Engineer: The target is a repressor protein from an unclassified Psychromonas: MLSIQIFEPSMCCSSGICGADIDPLLLAFSADVKWLSTQNITLERFNLAQQALDFAQTSNVSSFLEKHGVEGLPVLLVNTEIVLKGRYPTRQELASWCALTCSSSEVISPVKSSCCGA

The starting minibinder is: SLPNEAFFREISRSLERPSEREFRRIFRRMIRRMKRELGKGSKRMLRIFRRGSKGTRAMRRELEREMKKGEFSDKELLYLIMFLRMIKRAQ

Here is the predicted structure of the unmutated complex.
Amino acid sequence: MLSIQIFEPSMCCSSGICGADIDPLLLAFSADVKWLSTQNITLERFNLAQQALDFAQTSNVSSFLEKHGVEGLPVLLVNTEIVLKGRYPTRQELASWCALTCSSSEVISPVKSSCCGA
Amino acid sequence: SLPNEAFFREISRSLERPSEREFRRIFRRMIRRMKRELGKGSKRMLRIFRRGSKGTRAMRRELEREMKKGEFSDKELLYLIMFLRMIKRAQ
Repeated sequence: MLSIQIFEPSMCCSSGICGADIDPLLLAFSADVKWLSTQNITLERFNLAQQALDFAQTSNVSSFLEKHGVEGLPVLLVNTEIVLKGRYPTRQELASWCALTCSSSEVISPVKSSCCGA
Repeated sequence: SLPNEAFFREISRSLERPSEREFRRIFRRMIRRMKRELGKGSKRMLRIFRRGSKGTRAMRRELEREMKKGEFSDKELLYLIMFLRMIKRAQ
């Protein structure tokens, strides 16, 4: 069974706190998460400010924080193993971990679970 | 002083089956580091410690309760998480 989880640093919660400094990579990642959902793949997102207990209760993540501090976030886990640290994944990386086919060059492949793009 | 990674690694190594005296020494070391890094921001954490002073189960309960309330900075949350790890290893 595929498990994919990302533990993210404290960011703007709901509207207004983030102000005008929206990170385009974060917007792209949020779109990729929605795209995975259309492929029946749920990427679980844990925000440090709102889900701190989940960080504490996930031993790989709390060990990661011990070694790298919060500055090492985000960290992405596939099947409980850390596969990415310190940045958000591309859509192609997500497709690879989800065993989806993805065309380079932005050609969208409308197969089940396709993760083409960014 | 030591970077966070080296400091926390040393603390974690010291928590492998500590005596009660060793645990108290390690706990105080962690508090001193927190005070240096958070400054006045450590006041909320110290109040949590006072409420949980009866023992490790009470301390765990108070830390978890406060984490659910939110309103912590990332640095404060790092220390909350590390104190919880320390307490769980002592149990």

Analyst: All structures and binding outcomes here are computed predictions, not measurements.

Engineer: Would E64R in the binder help or hurt the interaction?

Analyst: Hurt, and badly, by prediction. E64, in the binder's fourth helix, rests against target L53, and with arginine the model finds no reliable binding arrangement. The longer, oppositely charged side chain may be unwelcome, though that contact alone doesn't explain so large a loss.

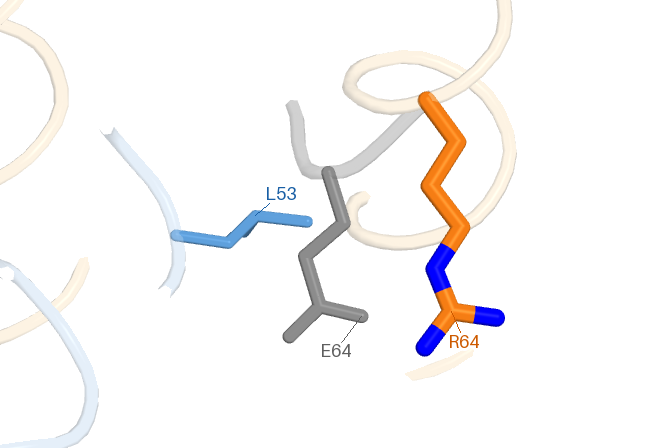
E64R beside target L53, overlaid on the earlier pose, with the old side chain gray, the new one orange and the target blue. The close-ups each come from a single predicted structure, whose polar contacts are dashed; a bond that most other predictions lack is treated as absent in the text.

Engineer: Is L84R with R85E a gain or a loss?

Analyst: A large predicted loss. In the binder's fifth helix, L84 grazes target L53 and A56, while R85 hydrogen-bonds to target S62 and S63 and forms a salt bridge with target E66. The variant has no dependable pose. Acid facing acid could be responsible, as could a charge beside nonpolar residues.

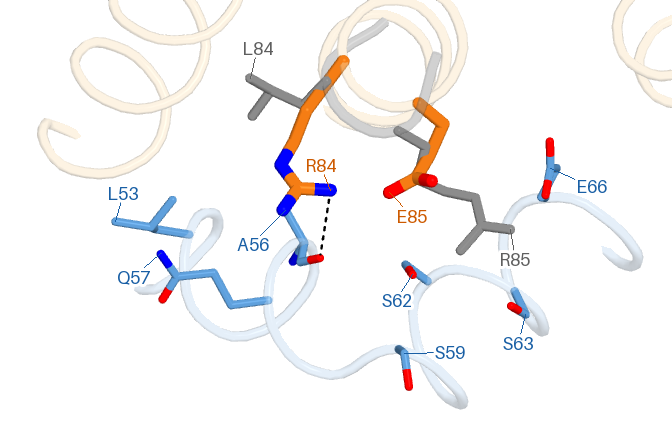
L84R and R85E near target L53, A56, S62, S63 and E66.

Engineer: Could D74H with R89Q cost the binder some grip?

Analyst: Yes, the modelled grip loosens sharply, and the placement becomes uncertain. Binder D74 hydrogen-bonds to target S10 and touches target L48 and V70; binder R89 pairs with target E66. Histidine may fit poorly, and neutral glutamine cannot form a salt bridge.

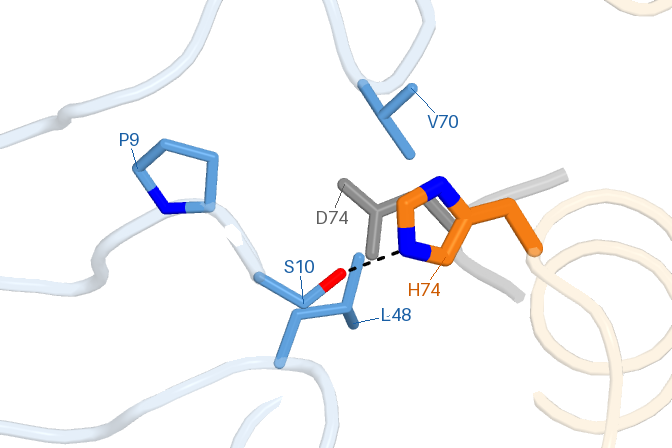
D74H among target P9, S10, L48 and V70.

Engineer: Does M67V with R85F damage the interface?

Analyst: Yes, predicted binding suffers greatly, with no convincing complex. Binder M67 lies against target A52 and L53, which valine may be too short to reach. Phenylalanine cannot supply R85's hydrogen bonds or charge. Either change could be to blame.

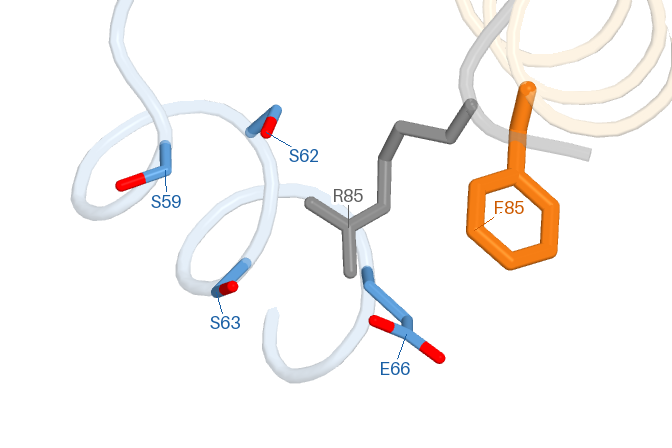
R85F overlaid on the earlier pose, near target S62, S63 and E66.

Engineer: Would F27L help or hurt?

Analyst: Help, by a wide predicted margin, so this design becomes the incumbent. Position 27, in the binder's second helix, makes no consistent target contact with either side chain. Elsewhere, binder I81 picks up target F55, and binder M82 trades target L65 for S62. Binder S12 and R89 lose their polar links to target E66. Leucine may let the helices settle differently, but the contacts don't account for the gain.

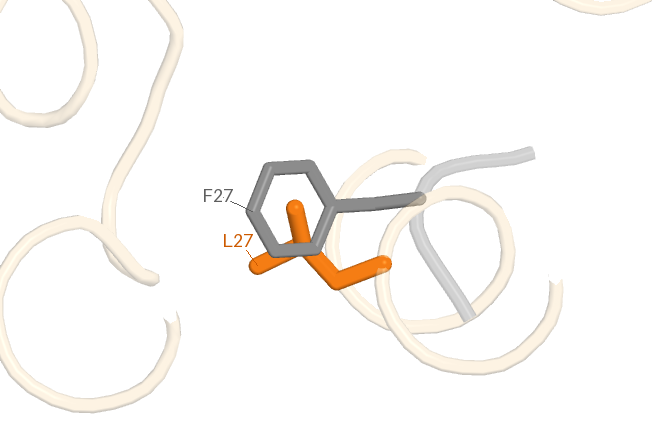
F27L with the old binder overlaid on the new pose, and no target residue near enough to draw.

Engineer: Is D74Y with L78Q a gain or a loss?

Analyst: A heavy loss in the prediction, leaving no trustworthy pose. In the incumbent, D74 hydrogen-bonds to both the side chain and backbone of target S10, and L78 covers target L65 and G69. Tyrosine may be too bulky for the first role, or glutamine too polar for the second.

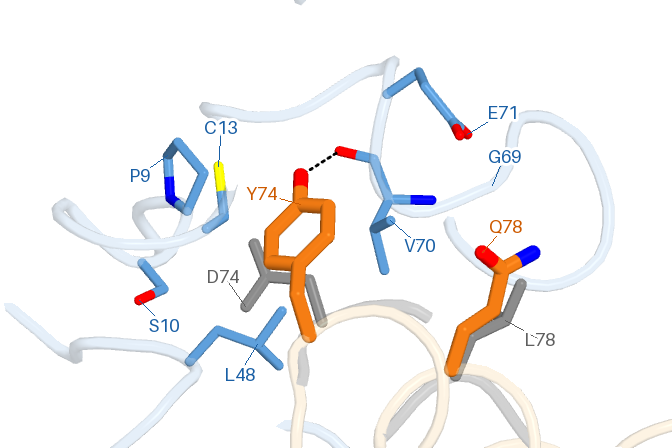
D74Y and L78Q near target S10, L48, G69 and V70.

Engineer: Could E5K with G70Y loosen the grip?

Analyst: Yes, the computed grip weakens drastically, and the binder finds no clear placement. E5, in its first helix, lies against target E66 and K67; its loop residue G70 just brushes target A49. Lysine might repel target K67, or tyrosine might strain a loop that needs glycine's flexibility.

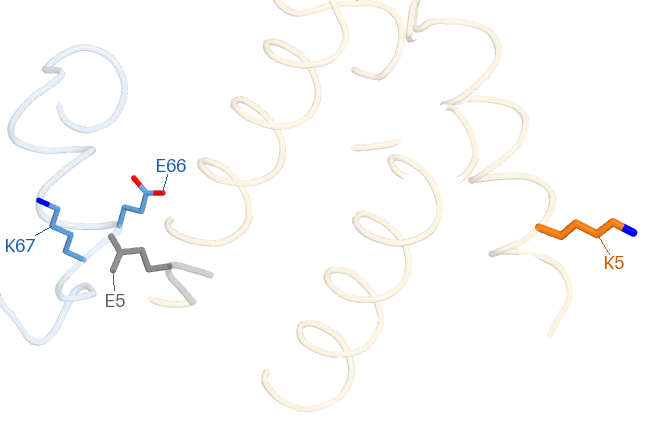
E5K overlaid on the earlier pose, beside target E66 and K67.

Engineer: Does M67L with I81V damage the interface?

Analyst: Yes, binding is predicted to suffer. Binder L67 keeps methionine's contacts with target A52 and L53. V81 still meets target A52, F55 and A56 but no longer reaches L65, and binder R85 stops packing against target S63. The shorter valine is a plausible cause, though it isn't tested alone.

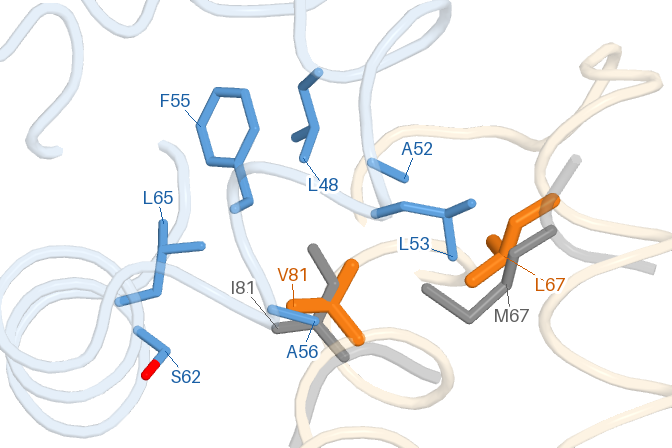
M67L and I81V against target A52, L53, F55, A56 and L65.

Engineer: Would E64D with L84E help or hurt?

Analyst: Hurt severely, according to the model, which cannot settle on a complex. Aspartate may fall short of target L53, where binder E64 rests, and glutamate at 84 brings a charge to the nonpolar edge formed by target L53 and A56.

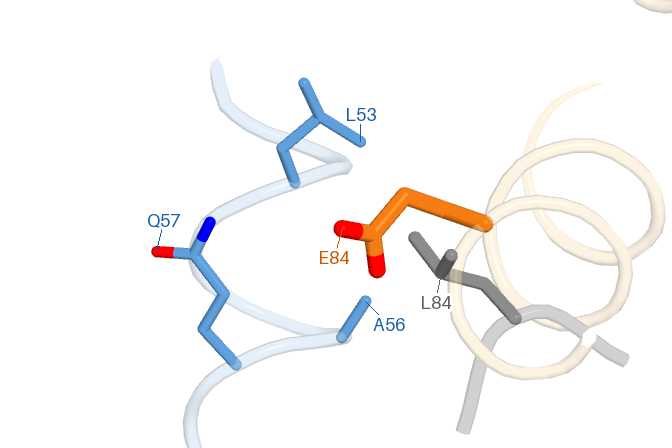
L84E near target L53, A56 and Q57.

Engineer: Is L78V with L84F a gain or a loss?

Analyst: A predicted loss. Binder F84 sits more fully against target L53 and A56 than leucine does, but V78 gives up target L65 and G69 and only skims V70. Extra contact at 84 seems not to compensate for a small side chain at 78.

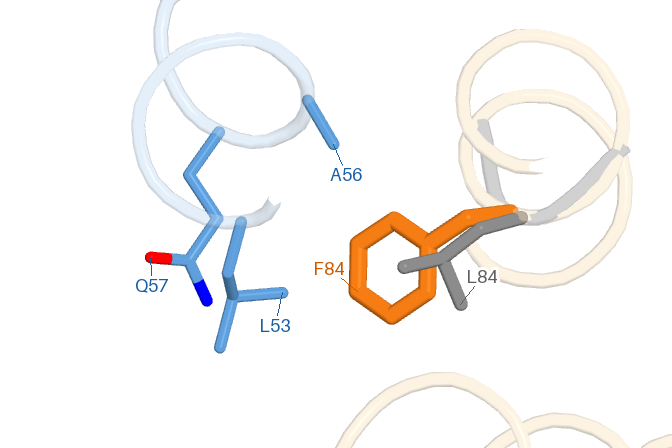
L84F beside target L53, A56 and Q57.

Engineer: Could K68R with L78F cost some grip?

Analyst: No, the modelled grip tightens, and both changes join F27L in the incumbent. Binder R68 rests on target L53 as lysine does. F78 keeps target G69 and exchanges L65 for V70, which binder D74 stops touching. The broad ring may cover this nonpolar patch better, although arginine could also contribute.

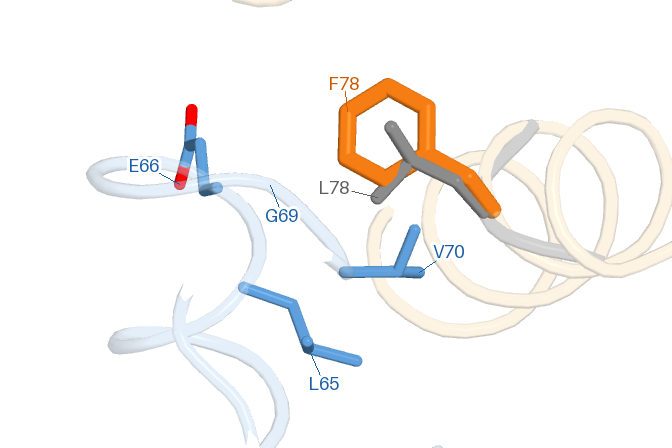
L78F among target L65, E66, G69 and V70.

Engineer: Does L77A with L84I damage the interface?

Analyst: No, predicted binding benefits, and both changes carry forward. Binder A77 keeps target L48 but releases A52, while I84 only grazes target L53 and A56, where leucine packs against A56. The binder's loop gains backbone hydrogen bonds, E71 and F72 to target A49 and E71 to target Q50, though R85 loses its bond to target S63. Perhaps the smaller alanine lets the loop move closer, but the pair's effects can't be separated.

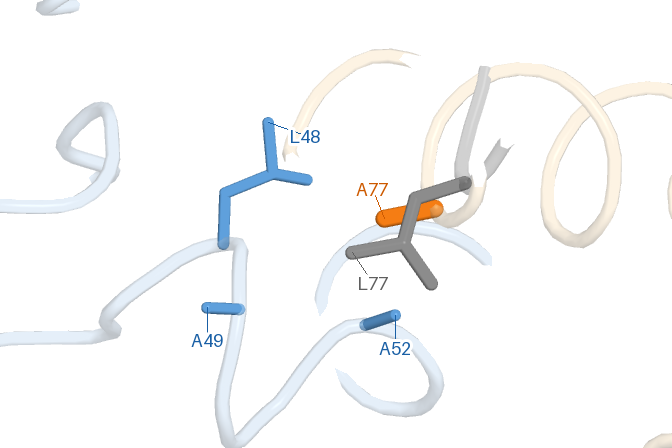
L77A near target L48, A49 and A52.

Engineer: Would F78M with K88R help or hurt?

Analyst: Hurt, the prediction says. The incumbent's F78 touches target L65 and V70, whereas methionine keeps only V70. Binder I81 and M82 also lose target L65, and E5 loses target K67. Position 88 stays peripheral, near target A56 and Q57. Binder R85 gains hydrogen bonds and D74 regains target V70, but these apparently don't offset the thinner packing around L65.

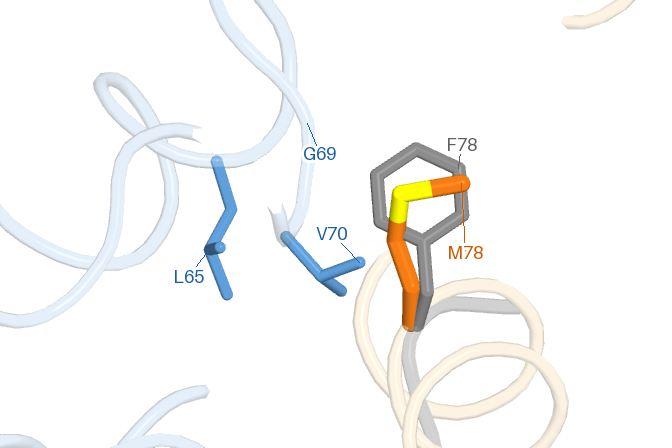
F78M near target L65, G69 and V70.

Engineer: Is L38G with E71P a gain or a loss?

Analyst: A large computed loss. Binder P71 touches target A49, but E71's backbone hydrogen bonds to target A49 and Q50 disappear. Binder E5 also leaves target E66 and K67, while K88 gains a hydrogen bond to target A56's backbone. Proline lacks a backbone NH and constrains the loop, which could explain it. Position 38 has no stable target contact, but glycine might destabilize the second helix.

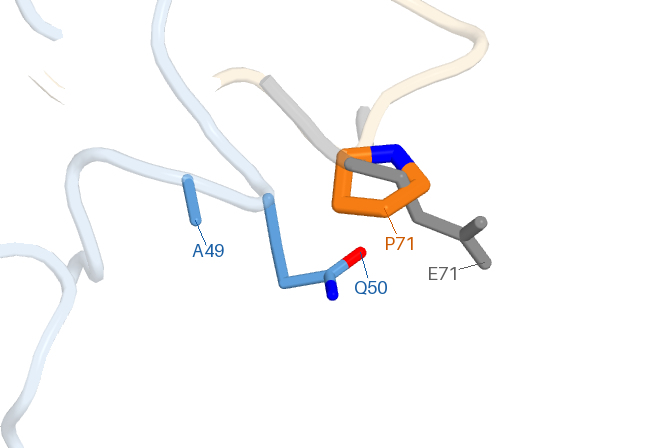
E71P beside target A49 and Q50.

Engineer: Could R68G with E71Y loosen the grip?

Analyst: Yes, the predicted grip largely gives way, with no credible pose. Glycine removes the side chain resting on target L53 and may fray the binder's fourth helix. Tyrosine could in principle keep E71's backbone bonds, but might crowd the loop.

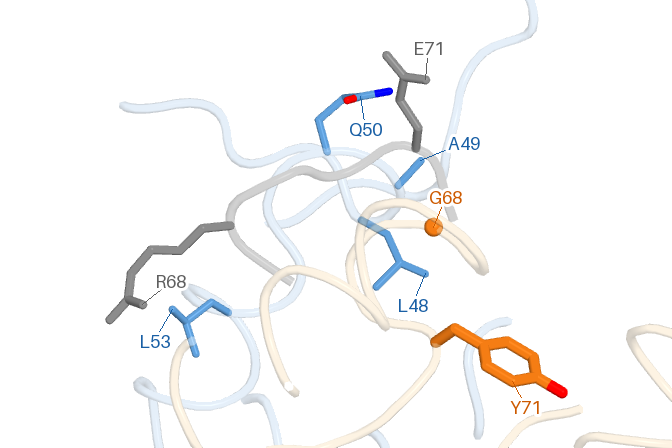
R68G and E71Y overlaid on the earlier pose, near target L48, A49, Q50 and L53.

Engineer: Does E64D with R89A damage the interface?

Analyst: Yes, modelled binding suffers badly, and the pose is again unreliable. Binder E64 is shortened beside target L53, and alanine removes R89's salt bridge to target E66, which the incumbent has. Since the F27L design improves without that bridge, I suspect position 64, though aspartate is never tested alone.

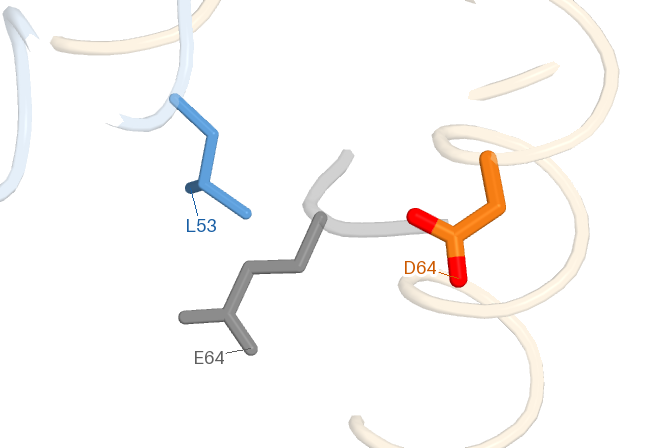
E64D overlaid on the earlier pose, beside target L53.

Engineer: Which design comes out best?

Analyst: The one carrying F27L, K68R, L77A, L78F and L84I, with a confidently modelled interface and far better predicted binding than the start: SLPNEAFFREISRSLERPSEREFRRILRRMIRRMKRELGKGSKRMLRIFRRGSKGTRAMRRELEREMRKGEFSDKEAFYLIMFIRMIKRAQ

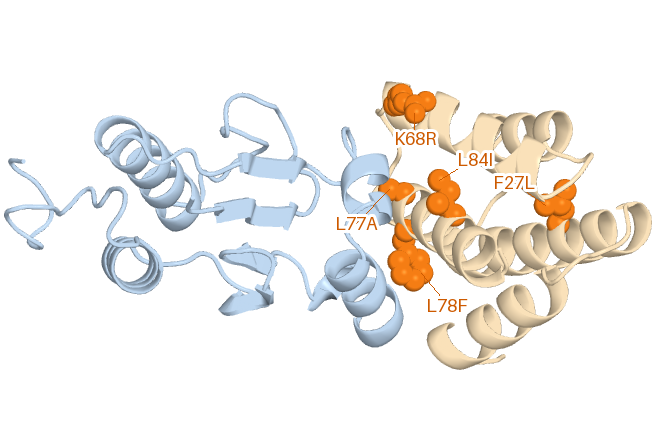
The final complex, with the target pale blue, the binder pale orange and the changed side chains as orange spheres.

Engineer: What does this target want from a binder?

Analyst: The predictions favor a nonpolar center: binder F78, I81 and M82 around target L65, with F78 reaching V70 and I81 covering A52, F55 and A56. Next to it, they favor long side chains, binder E64, M67 and R68, against target L53.

Polar contacts flank that center. Binder D74 hydrogen-bonds to target S10, the backbone of binder E71 and F72 meets target A49, and binder R85 engages target S62 and E66, with R89 adding a second salt bridge. Small A77 and modest I84 work well together, and leucine is preferred to phenylalanine at 27, away from the interface.

The clearest thing to avoid is arginine at 64. Paired changes also argue, less directly, against shortening 64, 78 or 81, replacing D74 or R85, putting a charge at 84, reversing the charge at 5, and introducing proline or tyrosine into the loop at 70 and 71.